Scientist: The target is bacterial coenzyme PQQ synthesis protein D, or PqqD: MSKPLLNKDFVLRKVCGLNVVLPTGANVKDFGGALNLNDTGALIYEQLQAGKTVEETVSALVAAYDVTPETALADVQETIESLREAGVVA

The starting binder is a nanobody: QVQLVESGGGSVQAGGSLRLSCAASGTLSSIRVMGWFRQAPGKEREGVAALRTRIGITYYADSVKGRFTVSLDNAKNTVYLQMNSLKPEDTALYYCAAARNPPYLLGSPGEYDYWGQGTQVTVSA

Co-folded model of the target and the binder:
């Protein structure tokens, strides 16, 4: 299971109660819009930003929520794909 | 199966606001996307907003960014579309839709498995 390449020029911030992925540095001009996440998505983002593997991230979800490992994997995969679509993952 | 029932449509002057609701019922555990499409007379059905139900990511058509907000109330199994700063161009029949598999971004109508009956929004100049 390969580790996703999370771009360090993005940060997750809470803004008015929302979890928002924001560009920093060189990406400010190229980022095409805000990416909002709920608490599940934010947990996934935080794990990946900390350098955790997909497997470790799945374990964190299962520990934090009443979710099967299979569902957690699907959530992690969907988050990675959505981050790639937004340009946050290379 | 999944049933979707829209409400909240109506007539409003340009610059006004409306909030659409879509109450979902049935076998909802498999639904990964809920969204809104619209169809103006003589035009194709187009995506407006979508929300990934598990992770909370939202997508918007460029024409509505900054004006429309999609949200989900899990306790009520209801997705909302808050429409602010409405323009005559927003006049359309608005449909709630749901999918078991997330499409790319907003996706196309063919990628959505379940549809509501639609609610009319009319914005006068």
């Amino acid at each position: 299971m390969s580790k996703p390449l999370l771009n360090k020029d993005f940060v997750l911030r809470k803004v008015c109660g929302l979890n928002v992925v924001l560009p920093t540095g060189a990406n400010v001009k190229d980022f095409g819009g805000a990416l909002n996440l709920n608490d599940t998505g934010a947990l996934i983002y935080e794990q990946l930003q900390a350098g955790k593997t997909v497997e470790e991230t799945v374990s964190a979800l299962v520990a934090a929520y009443d979710v099967t490992p299979e569902t957690a994997l699907a959530d992690v995969q969907e988050t990675i794909e959505s981050l790639r679509e937004a340009g946050v993952v290379a | 199966q999944v049933q979707l029932v829209e409400s909240g449509g109506g007539s409003v002057q340009a610059g006004g606001s409306l909030r659409l609701s879509c109450a979902a019922s049935g076998t909802l555990s498999s639904i990964r996307v809920m969204g809104w499409f619209r169809q103006a007379p003589g035009k194709e059905r187009e995506g407006v907003a979508a929300l990934r139900t598990r992770i909370g990511i939202t997508y918007y058509a460029d024409s509505v960014k900054g004006r429309f907000t999609v949200s989900l109330d899990n306790a009520k199994n209801t997705v909302y579309l808050q429409m602010n700063s409405l323009k005559p161009e927003d006049t359309a029949l608005y449909y709630c839709a749901a999918a078991r598999n997330p499409p790319y971004l907003l996706g196309s109508p063919g990628e959505y498995d379940y549809w509501g009956q639609g609610t009319q929004v009319t914005v006068s100049a």

How does it sit, numbering each chain sequentially rather than by an antibody scheme?

Colleague: Every structure and outcome here is a prediction, with no experiment behind it. The nanobody covers an acidic helical face and a neighboring strand. Its Arg32 in CDR1 forms salt bridges with target Asp75 and Glu78. In CDR2, Arg52 pairs with Glu78 and hydrogen-bonds to Ser82, while Arg54 pairs with Asp75 and makes a backbone hydrogen bond to Asn38.

Binder Ile55 bonds backbone to backbone with Asn38 and rests against Glu78 and Thr79. Ile57 lies on the target's Leu35 and Leu37, and Tyr59 hydrogen-bonds to Glu85. From CDR3, Pro102 meets Glu78, and Tyr104 and Leu105 meet Glu85.

Scientist: Each candidate changes the binder and is compared with the best design so far, the parent. Is arginine 54 to tyrosine a gain or a loss?

Colleague: A large predicted loss, with no reliable pose. Arginine lies along target Asp75 and complements its charge. Neutral tyrosine cannot make that salt bridge, which probably explains the drop.

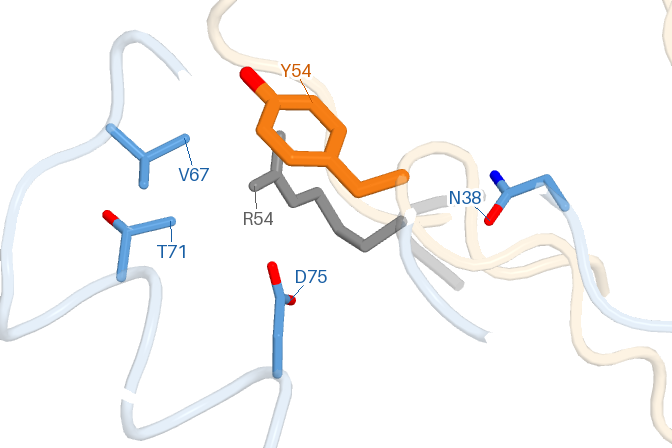
Arginine 54 to tyrosine near target Asn38 and Asp75, with the old side chain gray, the new one orange and target residues blue. Here and below, any dashes link polar atoms that lie close in one sampled model; some don't hold up in repeat predictions, and the text doesn't count them.

Scientist: What does tyrosine 59 to asparagine, with tyrosine 104 to leucine, do to affinity?

Colleague: Raises it, in the prediction, so this becomes the parent. Position 59 gives up its hydrogen bond to target Glu85, Leu104 still touches that glutamate, and binder Ile57 gains contact with Ser82. Smaller side chains may let the loops settle better, but neither change can take the credit alone.

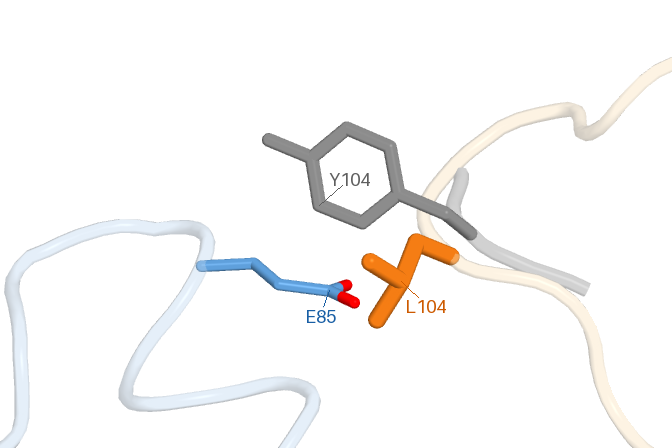
Tyrosine 104 to leucine beside target Glu85.

Scientist: Is isoleucine 55 to threonine, with serine 108 to aspartate, an upgrade?

Colleague: No, a steep predicted downgrade, without a dependable pose. Ile55 packs against target Asp75, Glu78 and Thr79, and threonine offers less nonpolar surface. Ser108 in CDR3 has no stable contact, though aspartate adds negative charge to a binder facing an acidic site. Either could contribute.

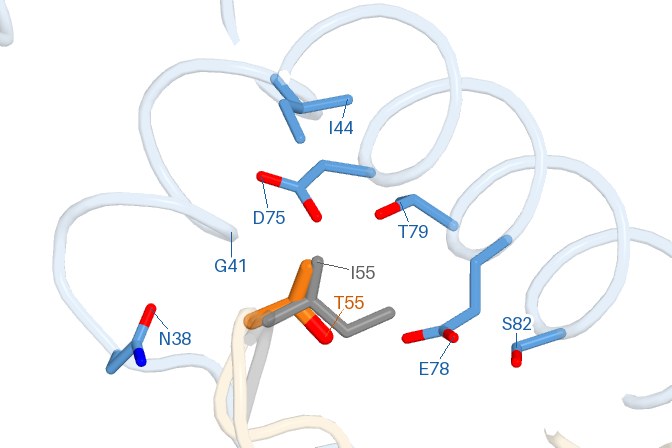
Isoleucine 55 to threonine amid target Asn38, Asp75, Glu78 and Thr79.

Scientist: Give me a call on arginine 32 to tyrosine: keep, cut or indifferent?

Colleague: Cut; modelled binding is far worse and the pose uncertain. Arg32 touches target Ala74 and bridges Asp75 and Glu78. An uncharged ring presumably cannot replace that pairing.

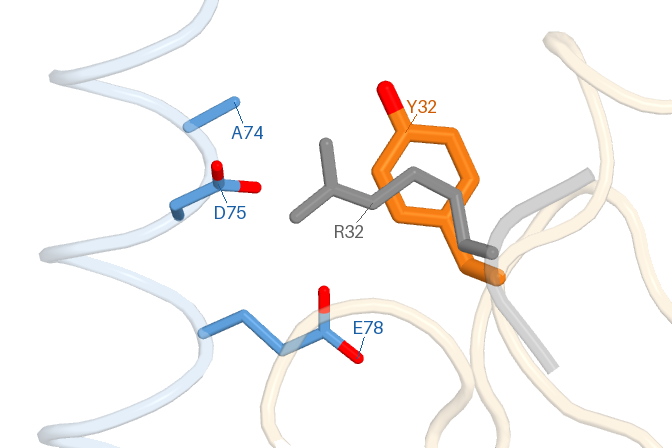
Arginine 32 to tyrosine near target Ala74, Asp75 and Glu78.

Scientist: Classify isoleucine 55 to histidine: affinity-enhancing, affinity-reducing or neutral?

Colleague: Strongly affinity-reducing, as computed, with no clear placement. Isoleucine fits between target Asn38 and the helix carrying Thr79, where a flat, polar ring is probably a poor match.

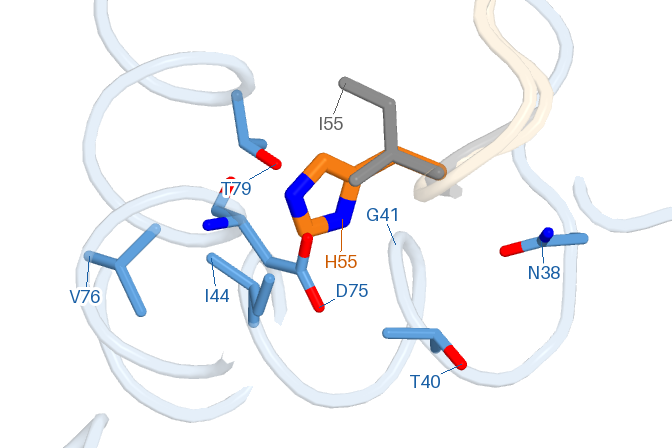
Isoleucine 55 to histidine, overlaid on the parent's pose, near target Asn38, Gly41 and Thr79.

Scientist: Gain or loss for arginine 52 to glutamate?

Colleague: Seemingly a heavy loss; the model finds no convincing pose. Arg52 pairs with target Glu78 and hydrogen-bonds to Ser82. Reversing its charge likely turns attraction into repulsion.

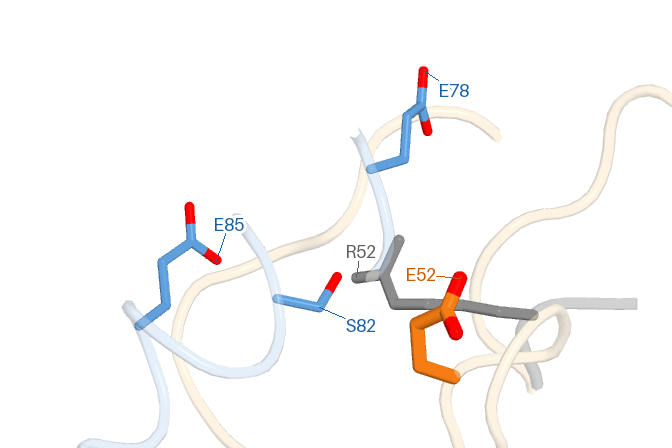
Arginine 52 to glutamate near target Glu78, Ser82 and Glu85.

Scientist: What does leucine 105 to proline do to affinity?

Colleague: It raises predicted affinity, and the change carries forward. Both residues touch target Glu85, while binder Ile57 regains contact with Leu35. Proline restricts the backbone and may hold CDR3 in a useful shape, though that is an inference.

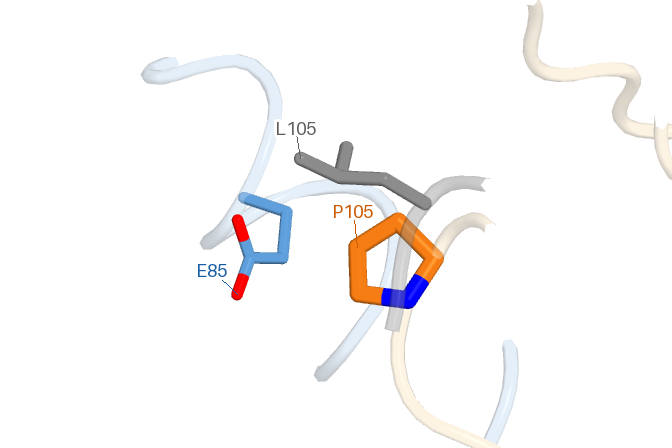
Leucine 105 to proline beside target Glu85.

Scientist: Is isoleucine 55 to asparagine an upgrade?

Colleague: No, a predicted downgrade. Asparagine retains the backbone bond to target Asn38 and hydrogen-bonds to Thr79, but loses the packing on Gly41, Asp75 and Glu78. The backbone bond from binder Arg54 to Asn38 gives way to one from Thr53, and Arg32 and Arg52 lose some packing. The new polar contact apparently cannot repay the lost fit.

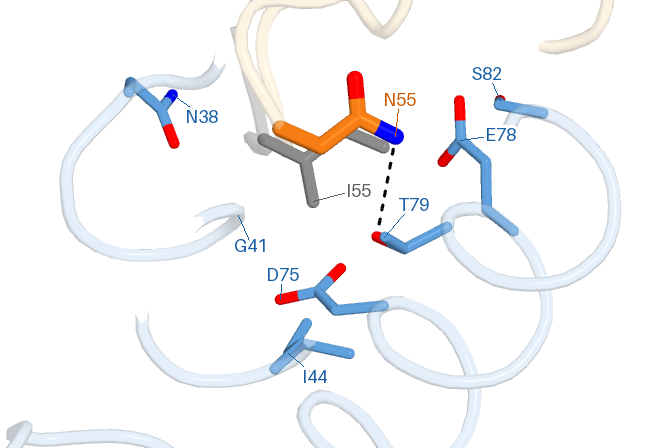
Isoleucine 55 to asparagine among target Asn38, Gly41, Glu78 and Thr79.

Scientist: Your call on isoleucine 55 to aspartate?

Colleague: Cut; expected binding falls sharply, and no pose is trustworthy. Aspartate would replace nonpolar packing with a negative charge beside target Asp75 and Glu78, likely a double penalty.

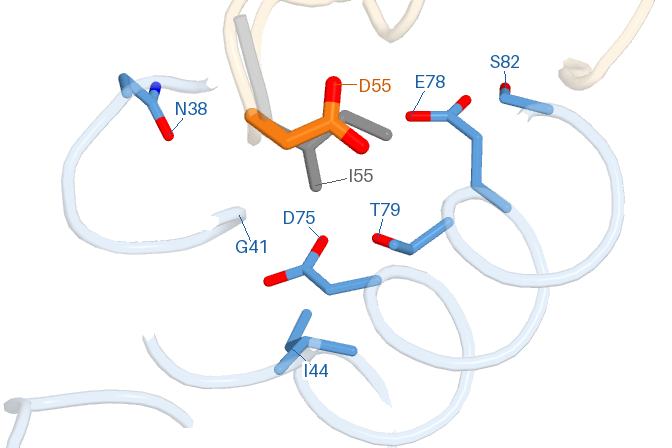
Isoleucine 55 to aspartate, overlaid on the parent's pose, near target Asp75, Glu78 and Thr79.

Scientist: How would you classify proline 105 to tyrosine?

Colleague: Neutral, by prediction, so proline stays. Its packing on target Glu85 gives way to a backbone hydrogen bond, and binder Leu104 picks up contact with that glutamate. Since tyrosine does about as well, proline's rigidity cannot be the only way to suit this position.

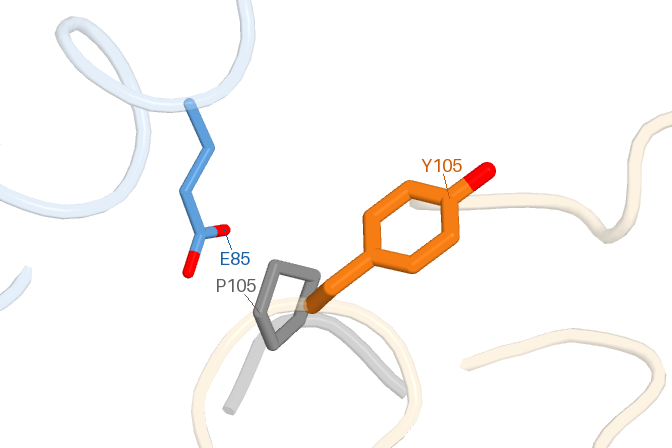
Proline 105 to tyrosine beside target Glu85.

Scientist: Is arginine 32 to methionine, with isoleucine 55 to proline, a gain or a loss?

Colleague: A large computed loss, with the pose unresolved. Methionine lacks the charge for target Asp75 and Glu78. Proline has no backbone amide hydrogen and could distort the loop where it bonds to Asn38. Their effects cannot be separated.

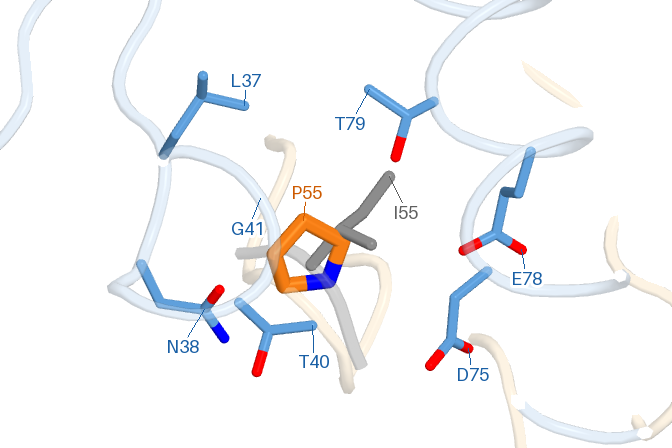
Isoleucine 55 to proline, overlaid on the parent's pose, near target Asn38, Asp75 and Thr79.

Scientist: What happens to affinity with valine 33 to lysine and glycine 56 to serine?

Colleague: Predicted affinity drops greatly, and placement becomes uncertain. Val33 in CDR1 has no stable target contact and Gly56 only grazes Asn36 and Asn38, so contacts explain little. Lysine might disturb loop support, or the CDR2 turn might need glycine's flexibility.

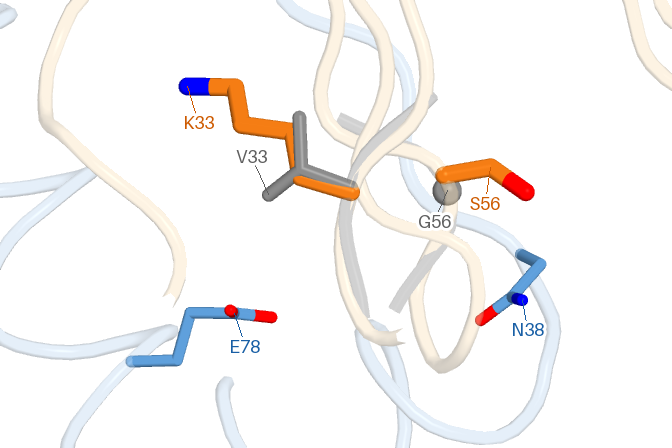
Valine 33 to lysine and glycine 56 to serine, overlaid on the parent's pose, with target Asn38 and Glu78.

Scientist: Is arginine 32 to tyrosine, with isoleucine 55 to threonine, an upgrade?

Colleague: No, a major modelled downgrade, lacking a credible pose. It removes Arg32's salt bridges to target Asp75 and Glu78 and shrinks the side chain against Thr79. Tyr32 fares badly alone, so this says little about threonine.

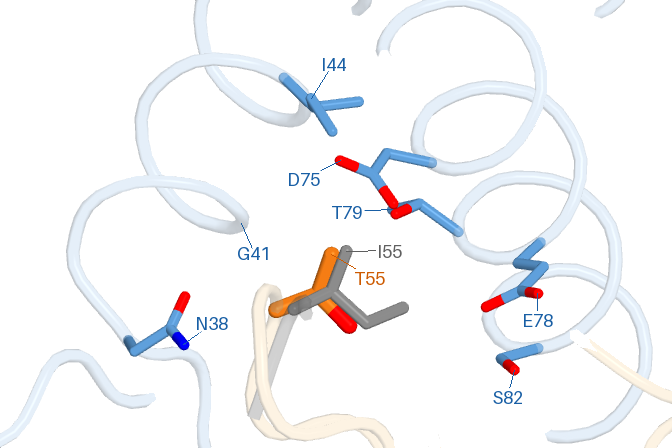
Isoleucine 55 to threonine near target Gly41, Asp75, Glu78 and Thr79.

Scientist: Keep, cut or indifferent on valine 33 to serine with arginine 54 to tyrosine?

Colleague: Cut; binding is predicted to be much worse, with no settled pose. Val33 has no direct contact to lose, but the salt bridge from position 54 to target Asp75 is again impossible. That may suffice, leaving serine's effect unknown.

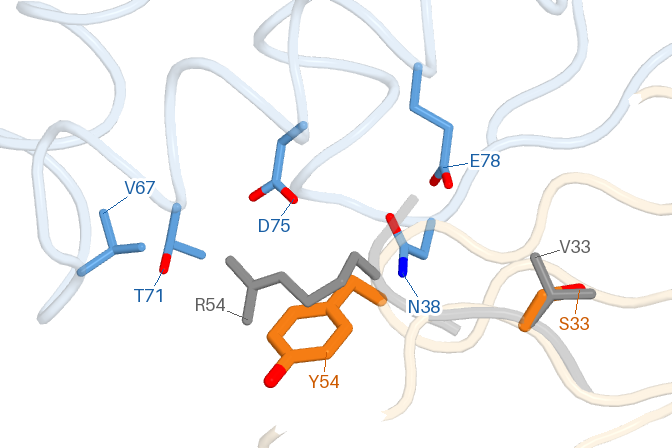
Valine 33 to serine and arginine 54 to tyrosine, overlaid on the parent's pose, with target Asn38, Asp75 and Glu78.

Scientist: Classify arginine 52 to threonine with isoleucine 57 to tryptophan.

Colleague: Severely affinity-reducing in the model, which cannot place it with assurance. Threonine cannot form the salt bridge to target Glu78, and tryptophan may be too bulky where isoleucine meets Leu35, Leu37 and Ser82. Either or both could be responsible.

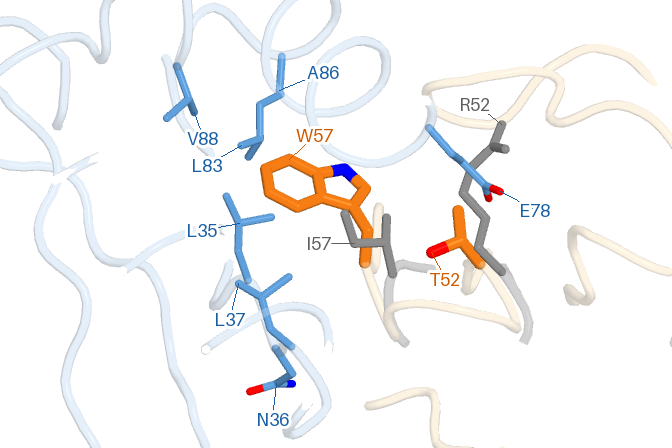
Arginine 52 to threonine and isoleucine 57 to tryptophan near target Leu35, Leu37 and Glu78.

Scientist: Gain or loss for valine 33 to isoleucine?

Colleague: A predicted gain, making this the parent. Neither residue holds a lasting target contact, so the cause looks indirect. The extra methylene may improve packing within the binder and support neighboring Arg32, which now also hydrogen-bonds to the backbone of target Ala74.

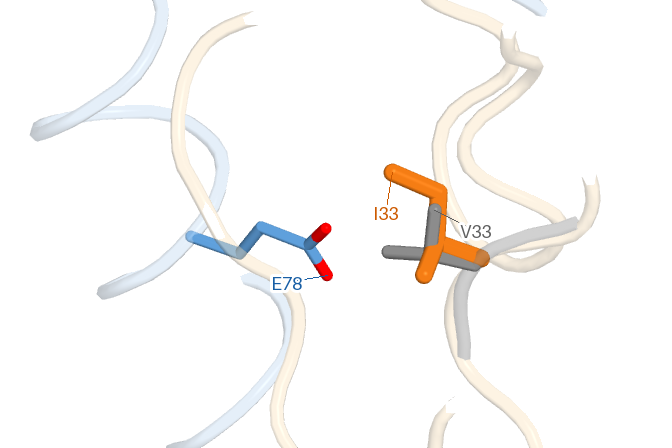
Valine 33 to isoleucine, shown with target Glu78.

Scientist: What do arginine 54 to valine and isoleucine 55 to lysine do to affinity?

Colleague: Lower it greatly, as computed, leaving no firm pose. Valine cannot pair with target Asp75, and lysine puts a long, charged chain where isoleucine packs against Thr79. Moving the positive charge one position along evidently does not compensate.

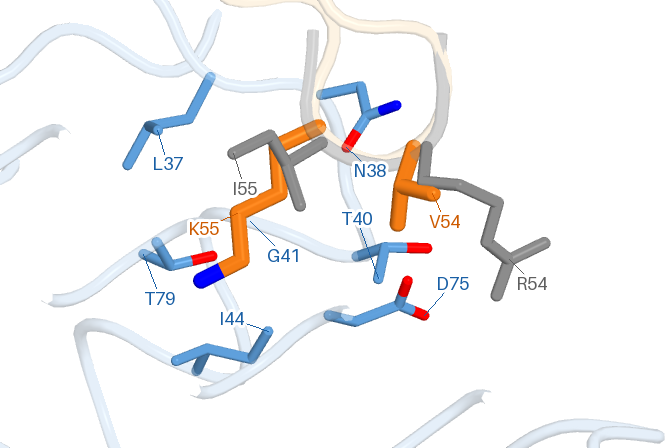
Arginine 54 to valine and isoleucine 55 to lysine, overlaid on the parent's pose, near target Asn38, Asp75 and Thr79.

Scientist: Is isoleucine 55 to glutamine an upgrade?

Colleague: No, a large predicted downgrade. Glutamine keeps the backbone bond to target Asn38 but trades isoleucine's packing for hydrogen bonds to Glu78 and the Asp75 backbone. Binder Ile57 reaches Thr79 and Thr58 bonds to the Asn36 backbone, while Arg32 loses its hold on Ala74. Added hydrogen bonds again seem a poor exchange for close packing.

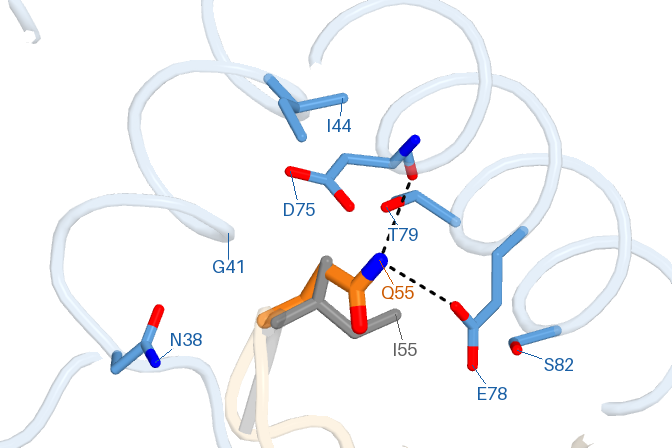
Isoleucine 55 to glutamine among target Asn38, Asp75, Glu78 and Thr79.

Scientist: And your call on isoleucine 55 to methionine?

Colleague: Cut; modelled binding worsens greatly. Methionine preserves the Asn38 backbone bond and touches target Gly41, Asp75 and Glu78, but leaves Thr79 to binder Ile57. Arg32 again loses Ala74. Being nonpolar appears insufficient, and isoleucine's compact, branched shape probably matters too.

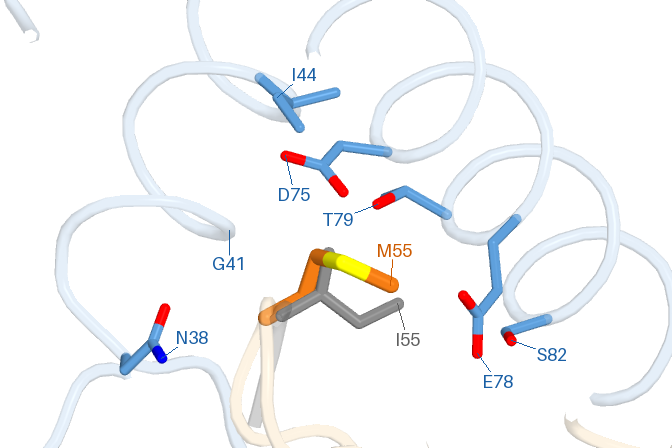
Isoleucine 55 to methionine among target Gly41, Asp75, Glu78 and Thr79.

Scientist: Which design comes out best overall?

Colleague: The one carrying valine 33 to isoleucine, tyrosine 59 to asparagine, tyrosine 104 to leucine and leucine 105 to proline. It is predicted to bind far better than the start, with a confidently modelled interface: QVQLVESGGGSVQAGGSLRLSCAASGTLSSIRIMGWFRQAPGKEREGVAALRTRIGITNYADSVKGRFTVSLDNAKNTVYLQMNSLKPEDTALYYCAAARNPPLPLGSPGEYDYWGQGTQVTVSA

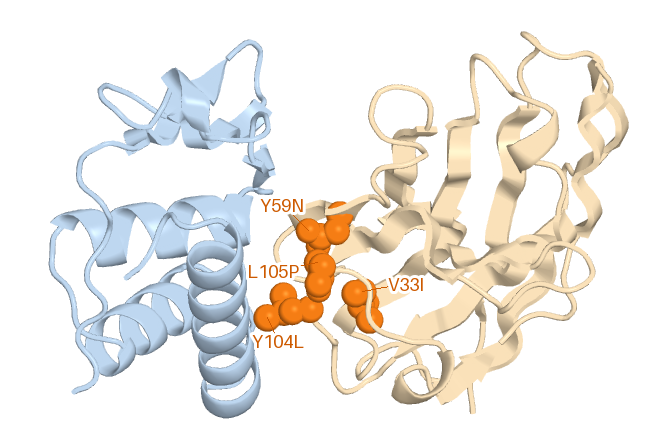
The whole final complex, with the target pale blue, the binder pale orange and side chains that differ from the start as orange spheres.

Scientist: So what does this target want from a binder?

Colleague: The predictions favor arginines at binder positions 32, 52 and 54, pairing with target Asp75 and Glu78. They favor isoleucine at 55, packed against that helix with its backbone bonded to Asn38. In the best design, nonpolar Ile57 covers Leu35, Leu37 and Ser82, Pro102 meets Glu78, and Leu104 lies on Glu81 and Ser82.

The gains come around that core: isoleucine at 33, the smaller pair at 59 and 104, and proline at 105, where tyrosine does about as well. The predictions argue against removing or reversing the arginines' charge, and against polar, acidic or long, flexible replacements at 55, even those that add hydrogen bonds.